# Substitutions in an antibody Fv against a staphylococcal helix-turn-helix protein

The target is a helix-turn-helix domain-containing protein from Staphylococcus, and the sequence used may represent only one of its domains.

Target sequence: MTKRKNRDLIKFGSIVREHRMNLSLKKDTRSYFLDDRVRQGLIEYEDLSVKTLTNIENGYNLPSLSTLKILSTALEIDFFQLLADVYDYIPRQ

Starting antibody Fv: VH: EVQLVESGGGLVQPGGSLRLSCAASGFTFSSKKMHWVRQAPGKGLEWVSAIDAKGDEIYYADSVKGRFTISRDNSKNTLYLQMNSLRAEDTAVYYCARLTFDIIGGEVITHVWGQGTLVTVSS VL: DIQMTQSPSSLSASVGDRVTITCQASQDIEDELNWYQQKPGKAPKLLIYDANELQTGVPSRFSGSGSGTDFTFTISSLQPEDIATYYCQQAYGFPRTFGQGTKVEIK

Here is the predicted structure of the unmutated complex.
């Protein structure tokens, strides 16, 4: 599979990263974020991997609606607000 | 345009104090973790301190703990570094930095560094 | 604290040569590694983030690889404008730490 970044997905991923970085967590790494969210009971261990989050944030993957719902809970943002934030950057393909 | 502008550097005697400022513009400063990084003349980069967006989480390099205090005023879009008990080894160019990405006007903006301000600690 | 050991400290190569710089972390830092270029009198410039992600606008001759503890930065064909000092930096934990730097010169 090509690792080519999509221009819209780079913007999509940057919004996700910004929401994660805006949380007041002890560490700002992706692994700490996911571990913390599991510990807080917001997500389950199997819901989202560091690799998947990295690929979303870096513009390689468009998350499924299920993954986006998991992200909204983990980021402590209303799902429809997160969707509105990223809407213009969802590729048509 | 995204900018970080440091000020407050100068010559100070050992044991003295100095306060650096970093004026931010062109992005939502209150939502970004901010950093100070320094570079002694002819030497490599040394990370100094970081503060999260709300000011709740603060981190220091061991070399400056207890002597330096990072702070921010989000209403003024300004980052500060209070440097006390200065030593000769604190002589460096001090950079203010935003070490994360942002989206401004639909464009991805990378890490931003200021031009630096020189602090010289000498008798 | 996470120590970053960068090598070599300096190198000299001809235009067109492949240049390789290595960086070793004292513990597993996953892919949380940045590479910066710094020219004299200038602030550092981010070239590569997350070990292997090329920053927008950076020429494709620059690349990064590795994960865990061992990382490599490569210039596939050295150009005169690549004369600079290069730094690795871990973003895995606090305190952030830089490698000692590698000065790259043209023969």
């Amino acid at each position: 599979m090509t690792k080519r970044k999509n221009r819209d997905l780079i913007k999509f991923g940057s919004i996700v990263r910004e929401h994660r970085m805006n949380l007041s967590l002890k560490k700002d790494t992706r692994s700490y974020f996911l571990d913390d969210r599991v510990r807080q009971g917001l997500i389950e261990y199997e819901d989202l991997s560091v690799k998947t989050l990295t690929n979303i944030e870096n513009g390689y993957n468009l998350p499924s609606l299920s993954t986006l719902k998991i992200l909204s809970t983990a980021l402590e943002i209303d799902f429809f607000q997160l969707l509105a934030d990223v809407y213009d950057y969802i590729p048509r393909q | 345009e995204v900018q970080l502008v440091e000020s407050g550097g100068g010559l100070v005697q050992p044991g003295g104090s100095l306060r650096l400022s970093c004026a931010a513009s062109g992005f939502t400063f209150s939502s970004k973790k901010m950093h100070w990084v320094r570079q002694a003349p002819g030497k490599g980069l040394e990370w100094v301190s970081a503060i999260d967006a709300k000011g709740d989480e603060i981190y220091y390099a061991d070399s400056v703990k207890g002597r330096f205090t990072i702070s921010r005023d989000n209403s003024k879009n300004t980052l500060y570094l209070q440097m006390n008990s200065l030593r000769a080894e604190d002589t460096a160019v001090y950079y203010c930095a935003r070490l994360t990405f942002d989206i401004i006007g639909g464009e991805v903006i990378t890490h931003v560094w200021g031009q630096g301000t020189l602090v010289t600690v000498s008798s | 604290d996470i120590q970053m050991t960068q090598s070599p400290s300096s190198l000299s190569a001809s235009v067109g040569d492949r240049v390789t710089i290595t960086c070793q972390a004292s513990q597993d830092i996953e892919d949380e590694l940045n590479w910066y270029q710094q020219k004299p009198g200038k602030a550092p410039k981010l070239l590569i983030y997350d070990a292997n992600e090329l920053q927008t606008g950076v020429p494709s001759r620059f690349s990064g690889s590795g994960s865990g503890t061992d990382f490599t930065f490569t210039i596939s064909s050295l150009q005169p404008e690549d004369i600079a000092t290069y730094y690795c930096q871990q973003a895995y934990g606090f305190p952030r730490t830089f490698g000692q730097g590698t000065k790259v010169e043209i023969k």

The site spans a helical stretch of the target from Lys11 to Asn22, the lysine-rich loop that follows, and nearby residues including Lys5, Arg30, Asn58 and Tyr60. It is largely basic, with acidic points at Glu18 and Asp28. Residues are numbered sequentially along each chain, without an antibody numbering scheme.

All structures and effects described here are computed from models of the interface, and none is measured. Each mutant is compared with its parent, the best design up to that point.

## Light Ala91Ser

Light Ala91, in CDR-L3, has no stable contact with the target. Serine here is expected to hurt. The complex cannot be modelled with confidence, and the contacts offer no explanation.

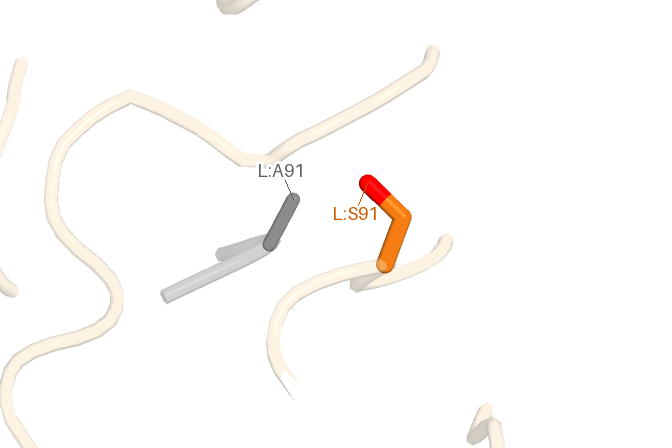
Light Ala91Ser, with no target residue near enough to draw; close-ups show the old side chain in gray, the new in orange and target residues in blue. Only one of the repeated predictions is pictured each time, with dashes for its possible hydrogen bonds; some don't hold up in repeat predictions, and the text doesn't count them.

## Heavy Thr100Tyr, heavy Val108Tyr and light Glu32Asp

In CDR-H3, heavy Thr100 grazes target Met21 and heavy Val108 rests on target Ile10 and Lys11. Light Glu32, in CDR-L1, forms a salt bridge with target Arg30. Together the substitutions are expected to hurt, and no reliable pose emerges. The tyrosines may crowd the helix, or the shorter acid may fall out of reach.

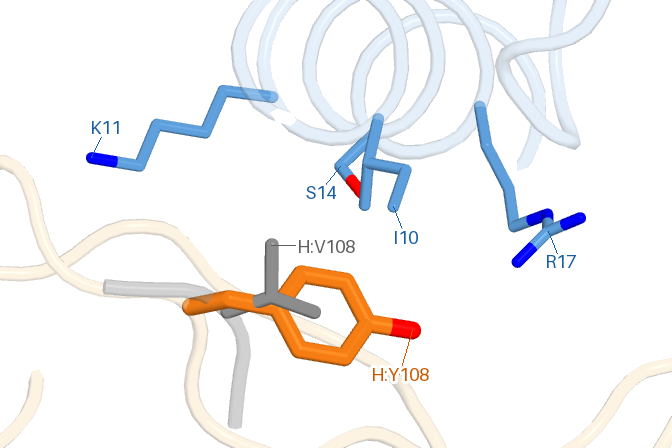
Heavy Val108Tyr with target Ile10, Lys11, Ser14 and Arg17.

## Heavy Lys54Ile

Heavy Lys54 lies in CDR-H2 without a lasting target contact. Replacing it with isoleucine is expected to hurt. The binding mode becomes uncertain, for reasons the contacts do not reveal.

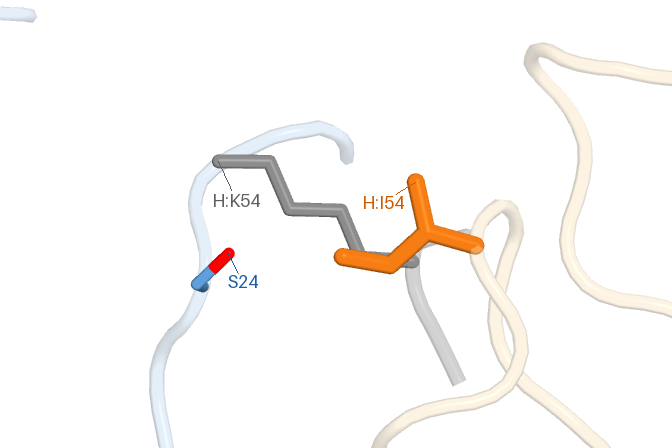
Heavy Lys54Ile with target Ser24.

## Heavy Tyr59Ile

Heavy Tyr59, also in CDR-H2, brushes target Leu25 and Lys26. Isoleucine is expected to make little difference, and the starting design remains the parent. The new side chain makes no steady contact, but there was probably little to lose in this pose.

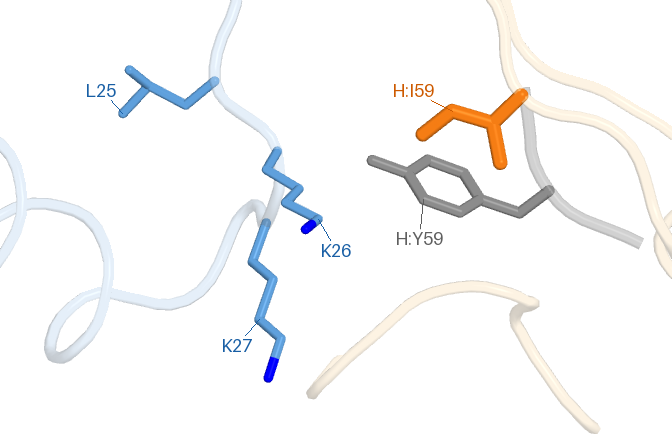
Heavy Tyr59Ile with target Leu25, Lys26 and Lys27.

## Light Gly93Asp

Light Gly93, in CDR-L3, makes no consistent contact. Aspartate is expected to help greatly, and this mutant becomes the parent. Light Asp93 packs against target Lys27 and forms a salt bridge with it. Engaging this positive charge apparently outweighs the accompanying loss of the bridge between light Glu32 and target Arg30.

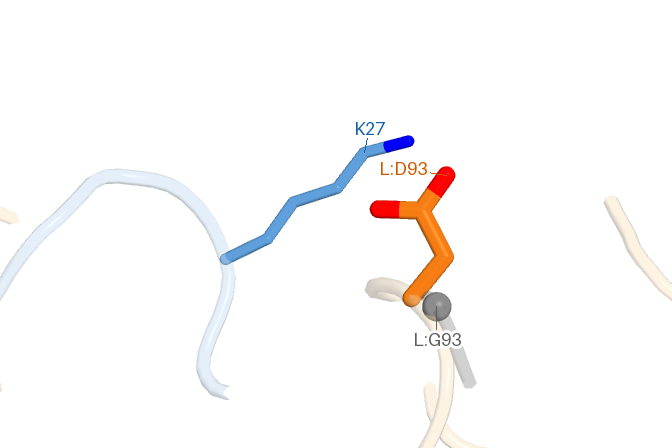
Light Gly93Asp with target Lys27.

## Heavy Asp102His and Gly106Ser

In CDR-H3, heavy Asp102 sits near the like charge of target Glu18, while heavy Gly106 makes a backbone hydrogen bond to target Lys11. The pair is expected to hurt badly, leaving no dependable model of the complex. The loop may need glycine's conformational freedom, although histidine could equally be responsible.

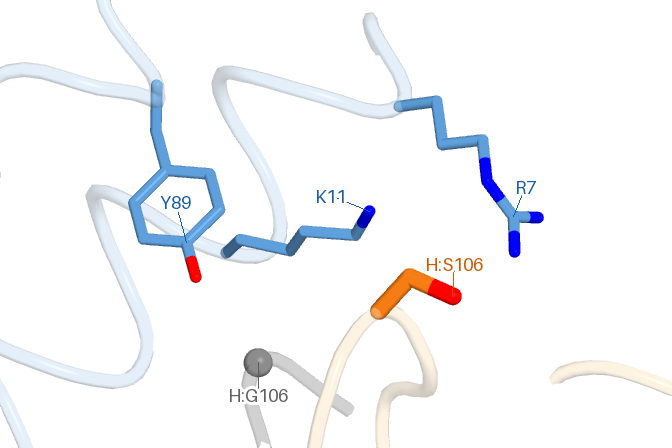
Heavy Gly106Ser with target Arg7, Lys11 and Tyr89.

## Light Tyr49Ala

In the current parent, the framework residue light Tyr49 only skims target Lys5, Arg17 and Asn58. Truncation to alanine is expected to hurt severely. Alanine holds no contact with the target, and the size of the effect suggests that the ring fills space or supports neighbouring side chains.

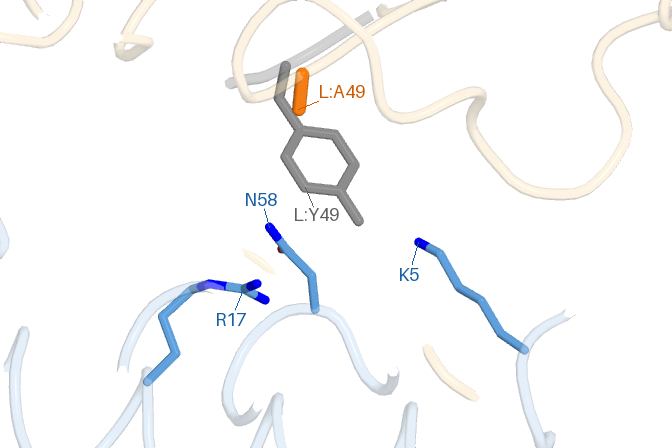
Light Tyr49Ala with target Lys5, Arg17 and Asn58.

## Light Tyr49Lys

The same tyrosine, with its marginal contacts, now becomes lysine. This too is expected to hurt severely, and the pose is unresolved. Both replacements remove the ring, the likeliest shared cause, and lysine may also be repelled by target Lys5 and Arg17.

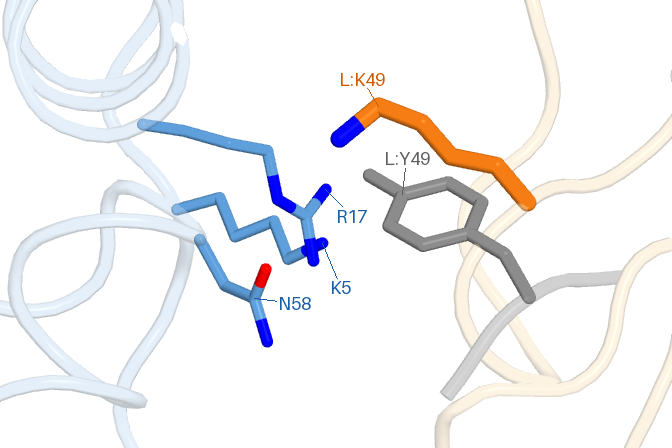
Light Tyr49Lys with target Lys5, Arg17 and Asn58.

## Heavy Ser31Leu, Asp102Ala and Ile103Ser

Heavy Ser31, in CDR-H1, grazes target Asn22. Heavy Asp102 neighbours target Glu18, and heavy Ile103 lies against target Ser14 and Ile15. The combination is expected to hurt considerably.

Leucine packs against Asn22, alanine skims Glu18, and serine keeps the Ser14 contact while adding a backbone hydrogen bond to Glu18. However, the Ile15 contact disappears, and heavy Gly106 and Val108 both release target Lys11. A looser CDR-H3 plausibly costs more than removing the charge repulsion gains.

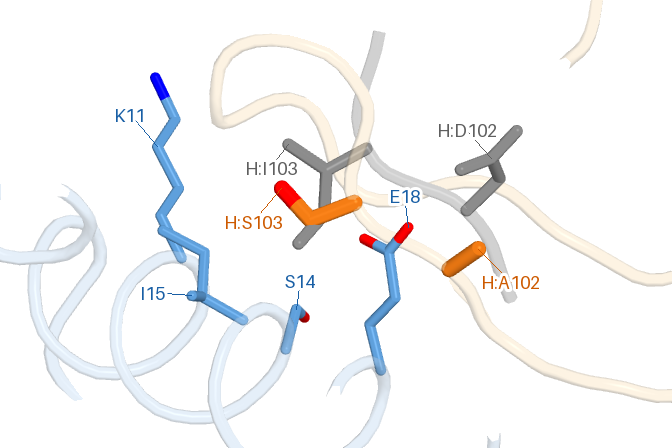
Heavy Ile103Ser and Asp102Ala with target Lys11, Ser14, Ile15 and Glu18.

## Heavy Asp52Thr, heavy Tyr59Glu and light Phe94Met

Heavy Asp52, in CDR-H2, rests on target Ser24, and in this parent heavy Tyr59 hydrogen-bonds to the backbone of target Lys26. Light Phe94, in CDR-L3, brushes target Lys26 and Asp28. Changing all three is expected to hurt greatly. None of the replacements maintains a contact. Light Glu32 regains its bridge to target Arg30, but this seems poor compensation for a weaker hold on the loop.

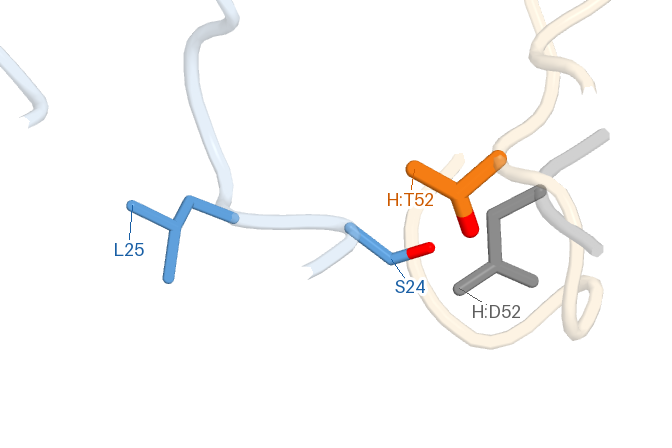
Heavy Asp52Thr with target Ser24 and Leu25.

## Heavy Lys32Leu, light Asp50His and light Asp93Glu

Each original residue forms a salt bridge: heavy Lys32 (CDR-H1) with target Glu18, light Asp50 (CDR-L2) with target Arg30, and light Asp93 with target Lys27. Light Asp50 also hydrogen-bonds to target Asn58. The mutant is expected to hurt substantially and has no trustworthy pose. Lost charge pairing is a likely cause, though the individual contributions cannot be separated.

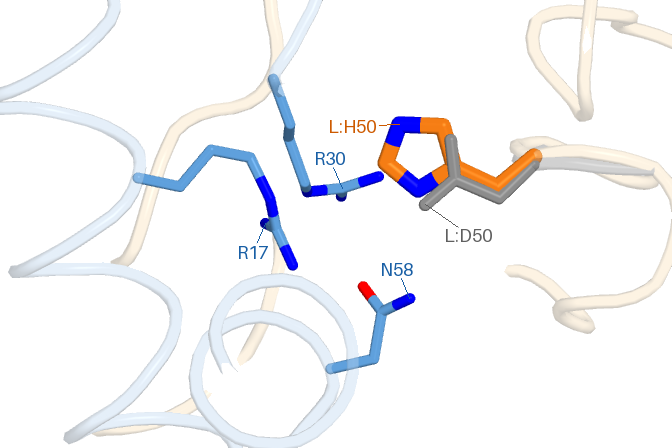
Light Asp50His, laid onto the parent's pose, with target Arg17, Arg30 and Asn58.

## Light Asp50Ser

Here light Asp50, the partner of target Arg30 and Asn58, changes alone. Serine is expected to hurt greatly, and the antibody can no longer be placed reliably. Like histidine, serine lacks a negative charge, which suggests that this basic patch needs a carboxylate.

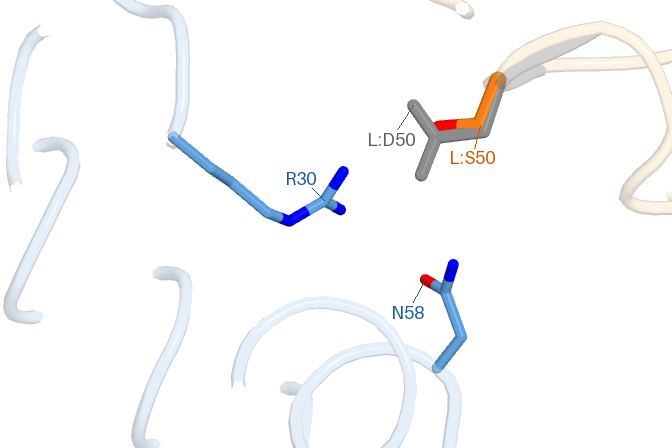
Light Asp50Ser, laid onto the parent's pose, with target Arg30 and Asn58.

## Heavy Tyr59Thr

Threonine replaces the tyrosine that bonds to the backbone of target Lys26. The substitution is expected to hurt. Threonine makes no steady contact and is probably too short to reach. The earlier tolerance of isoleucine fits this reading, since that parent lacked the hydrogen bond.

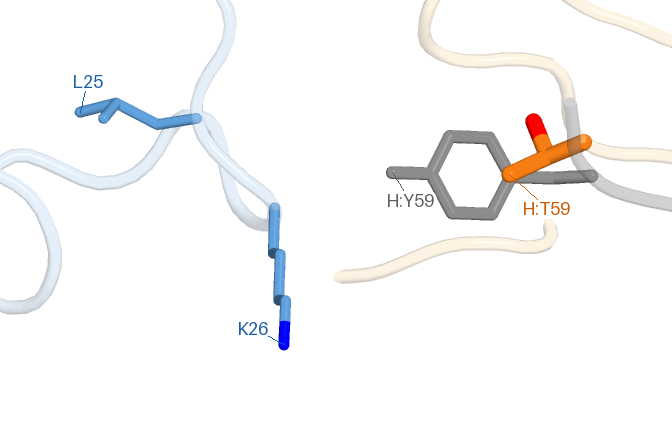
Heavy Tyr59Thr with target Leu25 and Lys26.

## Heavy Ser31Asp and Ile103Lys

Heavy Ser31 lightly touches target Asn22, and heavy Ile103 covers target Ser14 and Ile15. Introducing both charges is expected to hurt badly, with no credible pose remaining. As with the serine-containing mutant, losing hydrophobic packing at heavy position 103 may be responsible, but neither mutant isolates it.

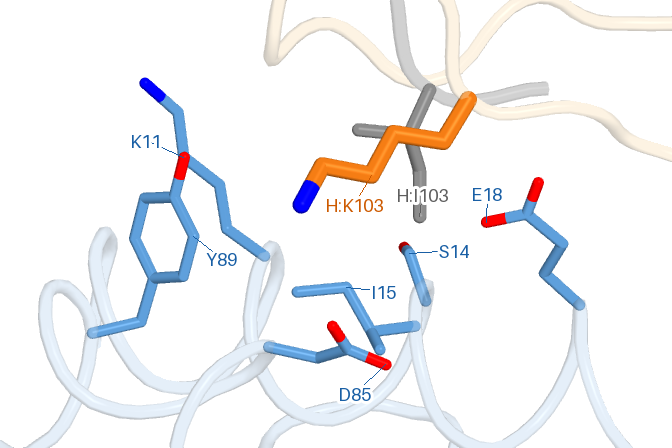
Heavy Ile103Lys with target Lys11, Ser14, Ile15, Glu18, Asp85 and Tyr89.

## Heavy Ser31Thr, Asp56Ser and Asp102Glu

Heavy Ser31 grazes target Asn22, heavy Asp56 in CDR-H2 has no stable contact, and heavy Asp102 lies near target Glu18. These substitutions are expected to help, and all three pass into the new parent.

Threonine and serine leave the contacts at their positions unchanged. Glutamate still faces a like charge but now packs against Glu18, to which heavy Ile103 gains a backbone hydrogen bond. A closer fit of CDR-H3 may explain the gain, although no single substitution can be credited.

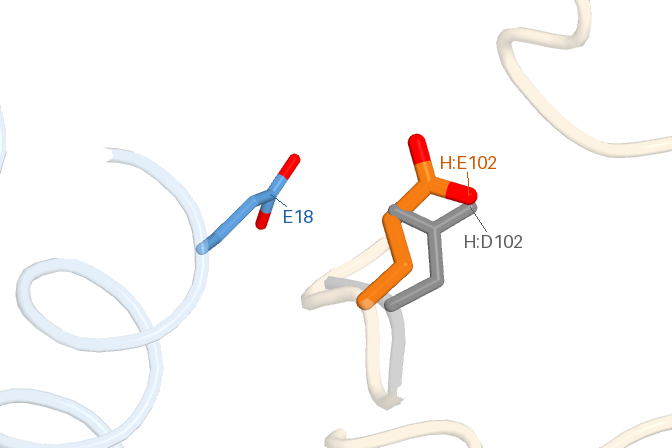
Heavy Asp102Glu with target Glu18.

## Heavy Phe101Tyr and light Phe94Trp

Heavy Phe101, in CDR-H3, lies against target Arg17, while light Phe94 skims target Lys26. Enlarging both aromatic residues is expected to hurt.

Tyrosine retains the Arg17 contact, tryptophan bonds to the Lys26 backbone, and light Tyr49 gains a hydrogen bond to target Lys5. Yet heavy Ile103 loses its bond to target Glu18, and heavy Val108 leaves target Ser14. The added bulk may unseat CDR-H3.

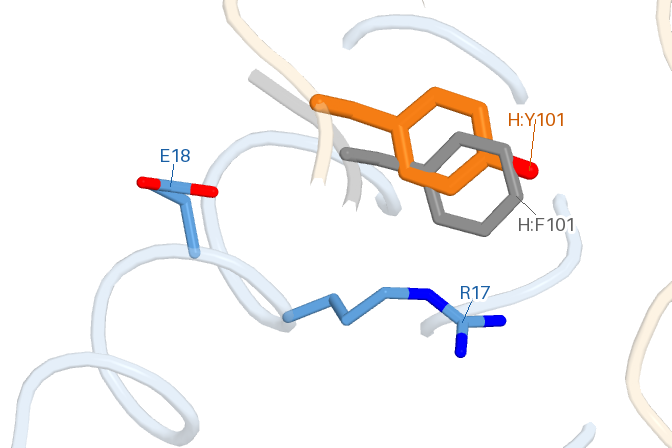
Heavy Phe101Tyr with target Arg17 and Glu18.

## Light Asp31Ile

Light Asp31, in CDR-L1, brushes target Arg30 and Thr54. Isoleucine is expected to help and is carried forward. It makes the same faint contacts, so these do not explain the gain.

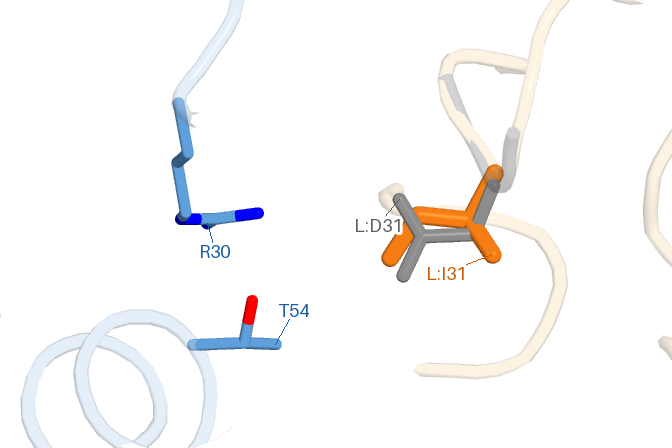
Light Asp31Ile with target Arg30 and Thr54.

## Heavy Glu57Leu and Phe101Leu

Heavy Glu57, in CDR-H2, grazes target Lys26, and heavy Phe101 rests on target Arg17. The two leucines together are expected to help, and both are retained.

Heavy Leu57 packs against target Ser24 and Leu25, and heavy Leu101 against target Ser14, Arg17 and Glu18. Heavy Asp52 gains a hydrogen bond to Ser24, while Arg17 now packs against light Tyr49 and pairs with light Asp50. Heavy Ile103 and Val108 lose their packing on target Lys11. Leucine at 101 may let Arg17 settle against the light chain, but its contribution is not isolated.

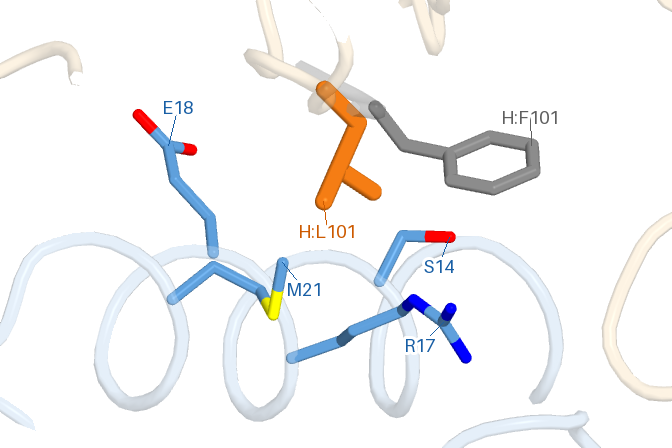
Heavy Phe101Leu with target Ser14, Arg17, Glu18 and Met21.

## The resulting design

This last mutant is the best overall. It carries heavy Ser31Thr, Asp56Ser, Glu57Leu, Phe101Leu and Asp102Glu, with light Asp31Ile and Gly93Asp. Its interface is modelled with confidence, and the changes together are expected to help greatly relative to the start.

Final sequence: VH: EVQLVESGGGLVQPGGSLRLSCAASGFTFSTKKMHWVRQAPGKGLEWVSAIDAKGSLIYYADSVKGRFTISRDNSKNTLYLQMNSLRAEDTAVYYCARLTLEIIGGEVITHVWGQGTLVTVSS VL: DIQMTQSPSSLSASVGDRVTITCQASQDIEIELNWYQQKPGKAPKLLIYDANELQTGVPSRFSGSGSGTDFTFTISSLQPEDIATYYCQQAYDFPRTFGQGTKVEIK

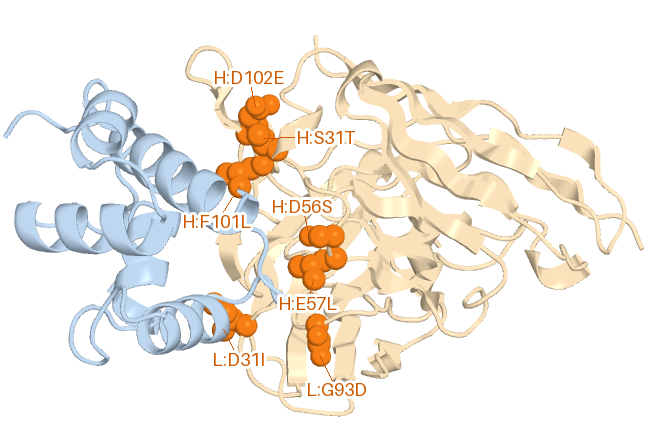
The final complex, with the target in pale blue, the antibody in pale orange and side chains that differ from the start as orange spheres.

## What the target wants from a binder

The predictions favor charge complementarity at specific positions. Light Asp50 meets target Arg17 and Arg30, light Asp93 meets target Lys27, and light Glu53 meets target Lys5. In return, heavy Lys32 pairs with target Glu18, and heavy Lys33 and light Arg96 with target Asp28. Single substitutions support the two aspartates most directly.

Along the target helix, the models favor a snug CDR-H3, with aliphatic residues at heavy 101, 103 and 108 and glycine at 106. At the target loop, they favor leucine at heavy 57, with heavy Asp52 and Tyr59 supplying hydrogen bonds. Light Tyr49 is best kept despite its initially modest contacts.

The predictions argue against removing the acid at light 50, replacing the ring at light 49, or shortening heavy Tyr59 once it bonds to the target. Combinations that enlarge CDR-H3 residues or make heavy 103 polar also fare poorly. Charge alone is an incomplete guide, since the best design keeps an acid beside target Glu18 and gives one up near target Arg30.